# Side-chain variants of a nanobody against a VRR-NUC domain-containing protein

The starting design is a 118-residue nanobody (VHH) set against a surface of helices and strand on its target, a VRR-NUC domain-containing protein. Every structure here is predicted, and every verdict on binding is computed from those structures rather than measured.

Target sequence: MIRQYLAVRGIESVHVPNGAVLAGDSKARGQQMNTLKGQGLKLGFPDLIAFAPKGQIGFIEVKSESGRVSDDQKACHEWLIVLGHKVSVCRSIEDVAETLEAWGWA

Starting nanobody sequence: EVQLVESGGGVVQPGGSLRLSCAASGFTFTDYLVYWYRQAAGIERELIATISQGGRTNYVDSVKGRFTISRDNSENTMYLQMNSLRAEDTGLYYCARPDGYLYVLKYWGQGTLVTVSS

Modelled complex:
């Protein structure tokens, strides 16, 4: 829904696969997580990377109406913001429209 | 109505210190990430520091180790302690609050002037 709306607005988006499926017992899953982190997995990274003309990019965290933004997500968003990146949490098409307007993409 | 009022600016010599305050009203201060920005003449505003609801802080490299952001939620006030000030720190200092979960800065104070000169 959100990605379809972005596409209608001429904005390409890429879904970041944040949900790693880990197998085995607690020790095996811990080792898998450490390996993924060593390969560059960033906990709390936003769900979508949006691409607008002229090299503009933005990061969108997609949440349901009741979904909570985790502490890992908050920390990652704050880190991206200090680096100068555009970040938003969107729960609806209305939130996306406000985000695009605020980013100057609408 | 949302208000942010900066104070504490002034003239200081290089190497000196200042403490800025940002008094917040018209919203639930404890629910928001808050920011310090600065603007030198002829330049766009630049982010310098953030502090989350729970006190997590972030700084741009140019101020790390010299500036400390803090908040007092019981007084609805954010602070910026600025030490080891340099001429390039001269500018108008703003506090800002995002528009909820958009992280887009919608609410700004009017600014307080910091001048670092001999």
């Amino acid at each position: 829904m959100i990605r379809q709306y972005l596409a209608v607005r001429g904005i390409e988006s890429v879904h970041v696969p944040n949900g790693a499926v880990l197998a085995g017992d607690s020790k095996a899953r811990g080792q898998q997580m450490n390996t993924l982190k060593g390969q560059g997995l960033k906990l709390g990274f936003p769900d979508l990377i949006a691409f607008a003309p002229k090299g503009q990019i933005g990061f969108i965290e997609v949440k349901s109406e009741s979904g909570r933004v985790s502490d890992d997500q908050k920390a990652c968003h704050e880190w991206l913001i200090v680096l100068g990146h555009k970040v938003s949490v969107c729960r609806s098409i209305e939130d996306v429209a406000e985000t695009l307007e605020a980013w100057g993409w609408a | 109505e949302v208000q942010l009022v900066e104070s504490g600016g002034g003239v200081v010599q290089p190497g000196g210190s200042l403490r800025l305050s940002c008094a917040a009203s018209g919203f639930t201060f404890t629910d928001y990430l808050v920011y310090w920005y600065r603007q030198a003449a002829g330049i766009e505003r630049e982010l310098i520091a953030t502090i989350s609801q729970g006190g997590r802080t972030n700084y741009v490299d140019s101020v790390k180790g010299r500036f400390t952001i803090s908040r007092d939620n019981s007084e609805n006030t954010m602070y910026l302690q600025m030490n080891s000030l340099r001429a390039e720190d001269t500018g108008l200092y703003y506090c800002a609050r995002p528009d909820g979960y958009l992280y887009v800065l919608k609410y700004w104070g009017q600014g307080t002037l910091v001048t670092v000169s001999s």

Numbering runs sequentially along each chain and follows no antibody scheme. The nanobody's CDR1 rests L33 on target E78 and Y35 on target I81, while framework L47 covers target I81 and V82. In CDR2, R56 forms salt bridges with target D71 and E78 and lies against target A75, and N58 meets target V82.

CDR3 reaches the target's strand. There, binder Y101 lies against target V89 and shares a backbone hydrogen bond with it. Binder Y103 hydrogen-bonds to target H77 and packs among target H77, I81 and V87, and binder V104 touches target A102. Each candidate is compared with the running best, initially this design.

## L102F

What L102F does to predicted binding is weaken it. The original CDR3 leucine only grazes target V87, S88, V89, D95, E98 and T99, and with phenylalanine the nanobody cannot be placed reliably. A rigid aromatic ring may be too bulky here, or poorly matched to the acidic groups nearby. The starting design remains the running best.

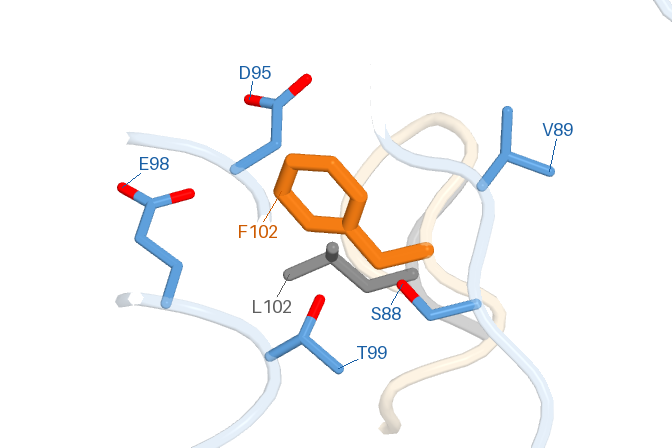
Binder L102F beside target S88, V89, D95, E98 and T99, with the old side chain in gray, the new one in orange and target residues in blue. Throughout, dashed lines are the polar contacts of just the one model drawn; the description keeps to bonds found in a majority of the models.

## P98D

Engineered into the running best, the P98D mutation is predicted to tighten binding to the target greatly. Neither proline nor aspartate at this CDR3 position makes a lasting contact with the target, but the interface shifts around it. Binder L102 gains a backbone hydrogen bond to target S88 and packing against target D95. Binder Y103 settles onto target S88, while binder Y35 loses its packing on target I81.

Proline restricts the backbone and lacks an amide hydrogen, so replacing it may let the loop fit the strand better. The aspartate could also contribute in its own right. P98D is carried forward.

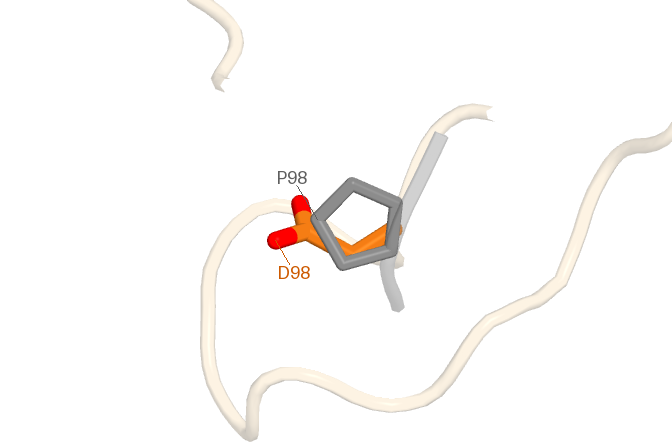
Binder P98D, with no target residue close enough to be drawn.

## N58Y

Modelled binding to the target under N58Y is severely impaired. The CDR2 asparagine sits against target V82, whereas the tyrosine candidate yields no dependable arrangement of the complex. A site that accommodates a small amide plausibly lacks room for a phenol ring. N58 stays.

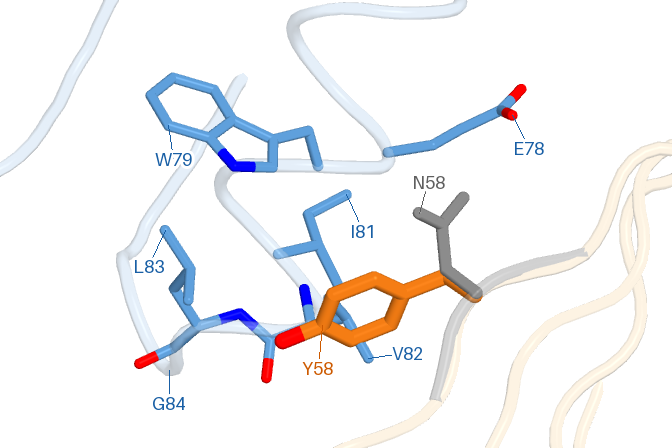
Binder N58Y laid onto the earlier design's pose, with target E78, W79, I81, V82, L83 and G84.

## Y103L

Following Y103L, the binder–target complex shows far weaker predicted binding. The CDR3 tyrosine hydrogen-bonds to target H77 and presses against target H77, I81, V87 and S88. With leucine, the nanobody's position becomes uncertain. Leucine is hydrophobic but has neither the flat ring nor the hydroxyl, and the loss of either could matter at this partly polar site. The mutation is dropped.

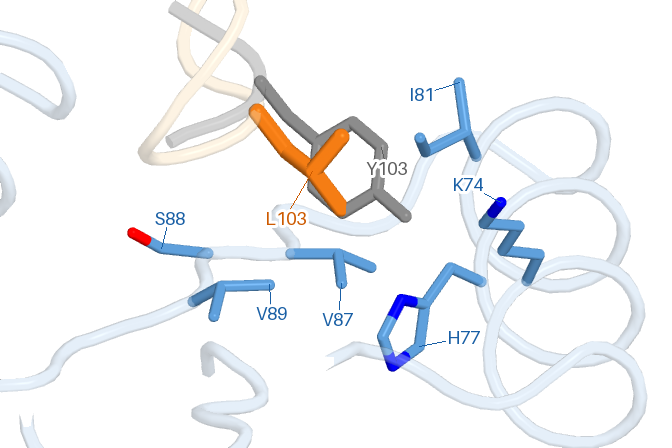
Binder Y103L with target K74, H77, I81, V87, S88 and V89.

## N58V

What the N58V variant does to computed binding, relative to the running best, is reduce it sharply. Valine might seem a natural partner for target V82, the residue that the asparagine touches, yet no trustworthy pose emerges. Since valine is small, bulk alone cannot explain both this result and N58Y. The asparagine's polar amide or its backbone preferences may help shape CDR2, and it is retained.

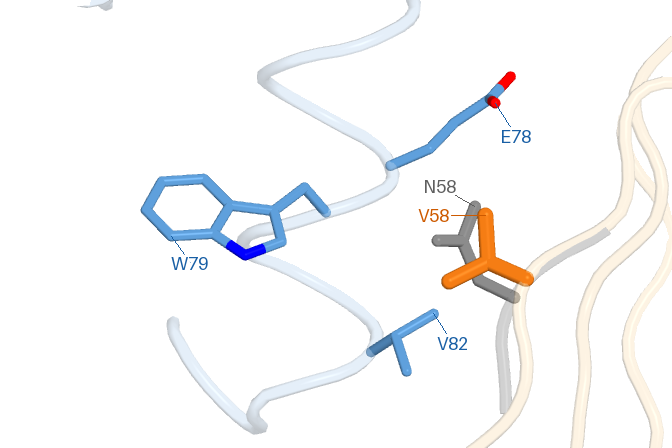
Binder N58V with target E78, W79 and V82.

## Y35I

What Y35I does to predicted binding is weaken it greatly. In the running best this CDR1 tyrosine only brushes target I81, but the isoleucine candidate has no well-defined place on the target. So light a contact does not explain so large a loss. The ring may instead support the nanobody's own binding loops. Y35 is kept.

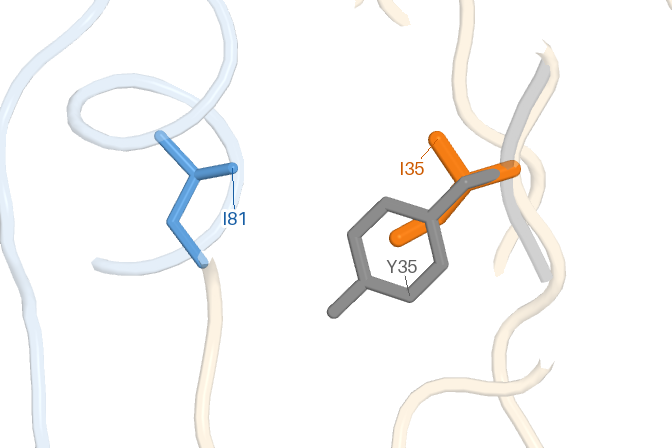
Binder Y35I laid onto the earlier design's pose, with target I81.

## R56V

Engineered into the running best, the R56V mutation is expected to loosen binding to the target drastically. The CDR2 arginine lies over target A75 and pairs with the carboxylates of target D71 and E78. Valine is short and uncharged, and the model cannot settle on a complex with it. The likely cause is the loss of a long, positive side chain facing an acidic helix. The running best is unchanged.

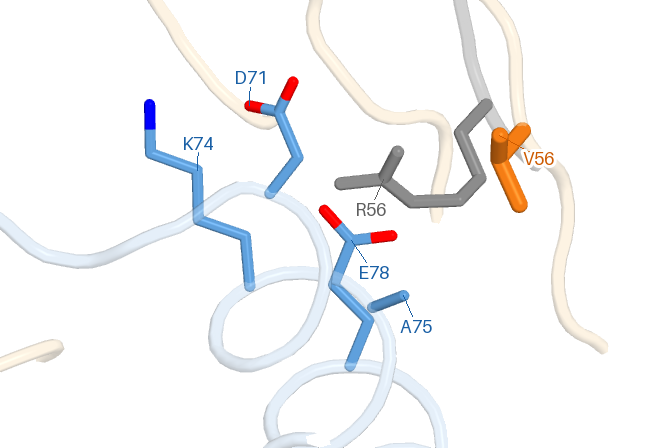
Binder R56V with target D71, K74, A75 and E78.

## Y103V

Predicted binding to the target under Y103V is badly impaired. Valine cannot supply the tyrosine's hydrogen bond to target H77 and offers much less surface to target I81, V87 and S88. No reliable binding geometry is found. Together with Y103L, this suggests that aliphatic character alone is insufficient here, and the tyrosine stays.

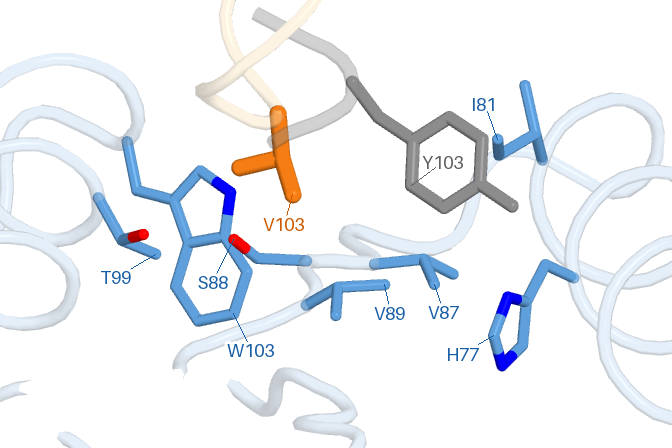
Binder Y103V laid onto the earlier design's pose, with target H77, I81, V87, S88, V89, T99 and W103.

## Q53D

Following Q53D, the modelled binder–target complex shows improved binding. The CDR2 glutamine has no persistent partner on the target, whereas aspartate forms a salt bridge with target K74. That lysine lies between target D71 and E78 on the same helix, so the surface carries both signs of charge. An acid near binder R56 appears to complement this pattern. Q53D joins P98D in the running best.

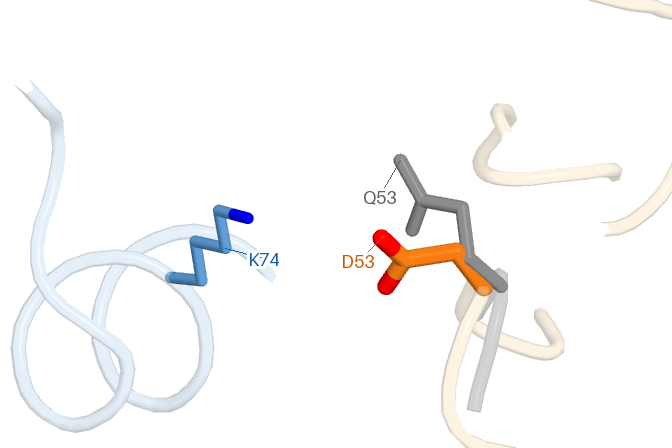
Binder Q53D with target K74.

## L33I

What the L33I variant does to predicted binding, relative to the running best, is reduce it. Both leucine and isoleucine rest on target E78 from this CDR1 position, but the salt bridge between binder D53 and target K74 disappears. Isoleucine branches closer to the backbone and may nudge the neighbouring CDR2. Even a swap between isomers can thus keep its own contact and disturb another. L33 is retained.

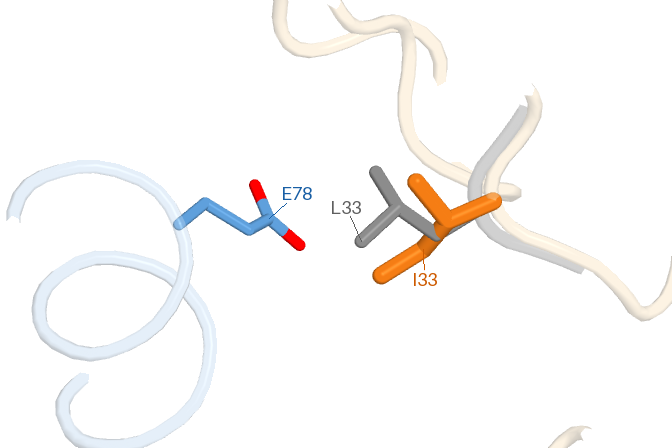
Binder L33I with target E78.

## R56I

What R56I does to computed binding is weaken it severely. The arginine's salt bridges to target D71 and E78 and its packing on target A75 give way to a complex too uncertain to interpret. Isoleucine offers more hydrocarbon than valine yet also fares poorly, which supports the inference that this position needs charge and reach. R56 stays.

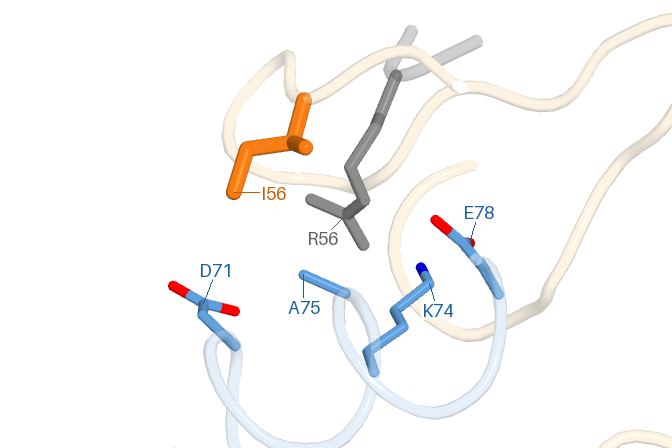
Binder R56I with target D71, K74, A75 and E78.

## L102P

Engineered into the running best, the L102P mutation greatly loosens predicted binding to the target. The leucine makes a backbone hydrogen bond to target S88 and leans on target D95 and E98. Proline keeps none of these and simply rests against target S88. Binder Y103 also loses contact with target V89, as does binder V104 with target A102.

Proline's constrained backbone and missing amide hydrogen probably spoil the loop's fit along the strand. A close approach of like charges, binder D99 and target E98, is relieved, but evidently this does not compensate. The candidate is set aside.

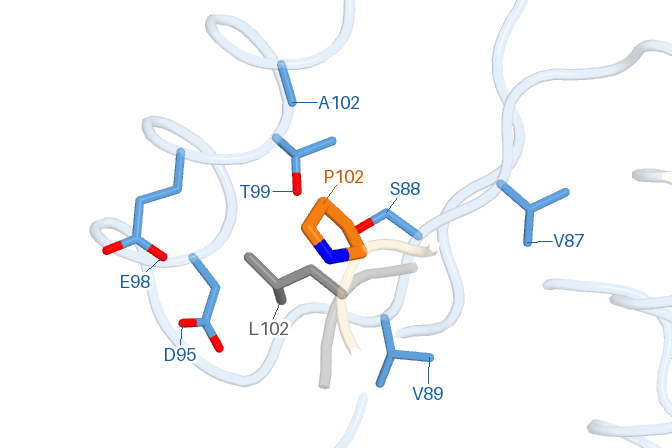
Binder L102P with target V87, S88, V89, D95, E98, T99 and A102.

## S52Q

Binding to the target under S52Q is predicted to be heavily impaired. The CDR2 serine makes only glancing contact with target E78, and the glutamine candidate cannot be positioned with any certainty. The contacts leave the cause open, though a longer side chain might crowd the spot where binder L33 and R56 meet that glutamate. S52 is kept.

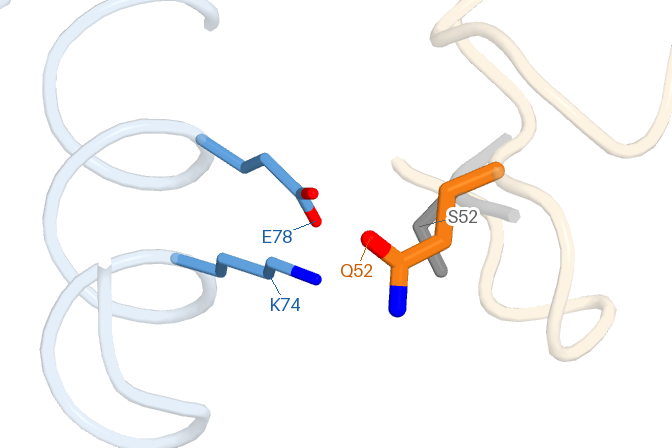
Binder S52Q with target K74 and E78.

## L102K

Following L102K, the binder–target complex shows improved computed binding. Lysine preserves the leucine's backbone hydrogen bond to target S88 and its packing against target D95 and E98, and adds salt bridges to those acids. Nearby, packing on target V89 passes from binder Y103 to binder Y101.

Lysine seems to suit the site because its flexible hydrocarbon stem can stand in for leucine while its tip answers the negative charge, a combination that neither phenylalanine nor proline offers. L102K is carried forward with P98D and Q53D.

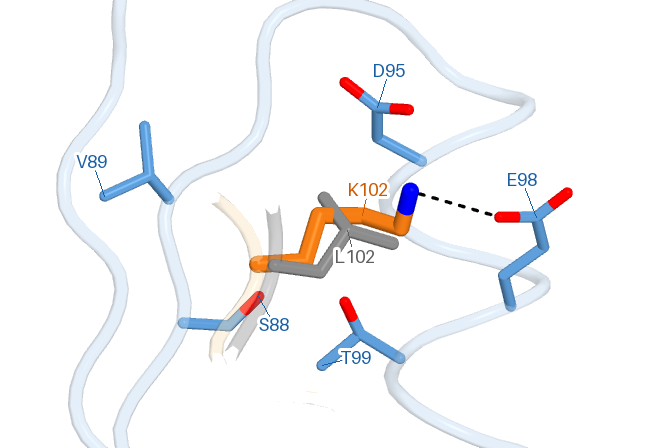
Binder L102K with target S88, V89, D95, E98 and T99.

## Y59E

What the Y59E variant does to predicted binding, relative to the running best, is essentially nothing. Tyrosine and glutamate alike only skim target V82 from this CDR2 position. Binder V60 gains packing on target V82, and binder D99 no longer sits close to target E98, but these shifts bring no clear advantage. The mutation is not adopted.

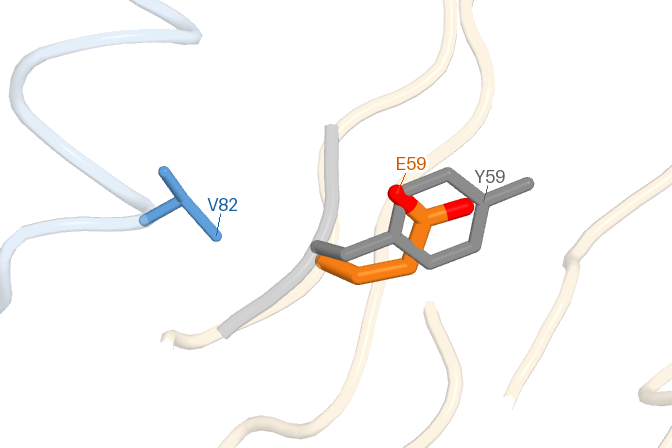
Binder Y59E with target V82.

## Y59I

What Y59I does to modelled binding is leave it about as it is. Isoleucine, like tyrosine, makes only marginal contact with target V82. Aromatic, acidic and aliphatic side chains all fare similarly here, which suggests that the position lies at the fringe of the interface. The running best keeps Y59.

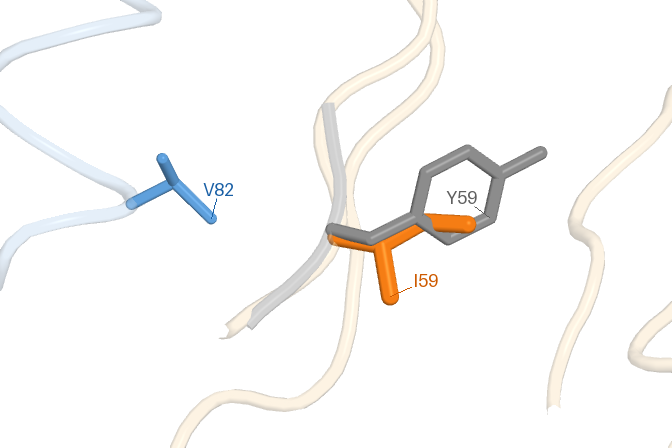
Binder Y59I with target V82.

## The final design

The best design of the series carries P98D, Q53D and L102K. It is predicted to bind far better than the start, and its interface is modelled with confidence.

Final nanobody sequence: EVQLVESGGGVVQPGGSLRLSCAASGFTFTDYLVYWYRQAAGIERELIATISDGGRTNYVDSVKGRFTISRDNSENTMYLQMNSLRAEDTGLYYCARDDGYKYVLKYWGQGTLVTVSS

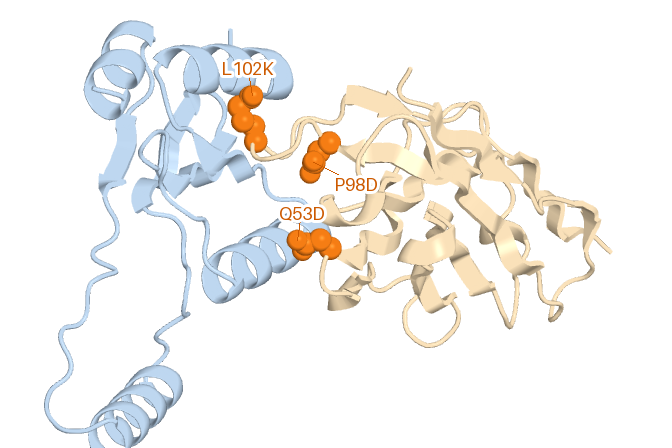
The whole final complex, with the target in pale blue, the binder in pale orange and the side chains that differ from the start as orange spheres.

## What this target wants from a binder

Along the target's strand and the adjoining helices, the predictions favor a CDR3 that combines packing with polar contacts. Binder position 103 needs tyrosine, bonded to target H77 and lying against target I81, V87 and S88. Binder position 102 does best with lysine, whose backbone bonds to target S88 while its charge meets target D95 and E98. On either side, binder Y101 contacts target V89, R91 and D95, and binder V104 covers target A102. Aspartate is much preferred to proline at binder position 98, probably through loop shape.

On the helix bearing target E78, the predictions favor arginine at binder position 56 to pair with that glutamate, with packing from binder L33, L47 and N58. Aspartate is favored at binder position 53, although its salt bridge to target K74 is not among the final model's steady contacts. Binder position 59 tolerates varied chemistry.

The binder changes that the predictions disfavor are aliphatic replacements for R56 or Y103, phenylalanine or proline at 102, tyrosine or valine at 58, and isoleucine at 33. They also argue strongly against Y35I and S52Q, even though the original residues make little contact with the target.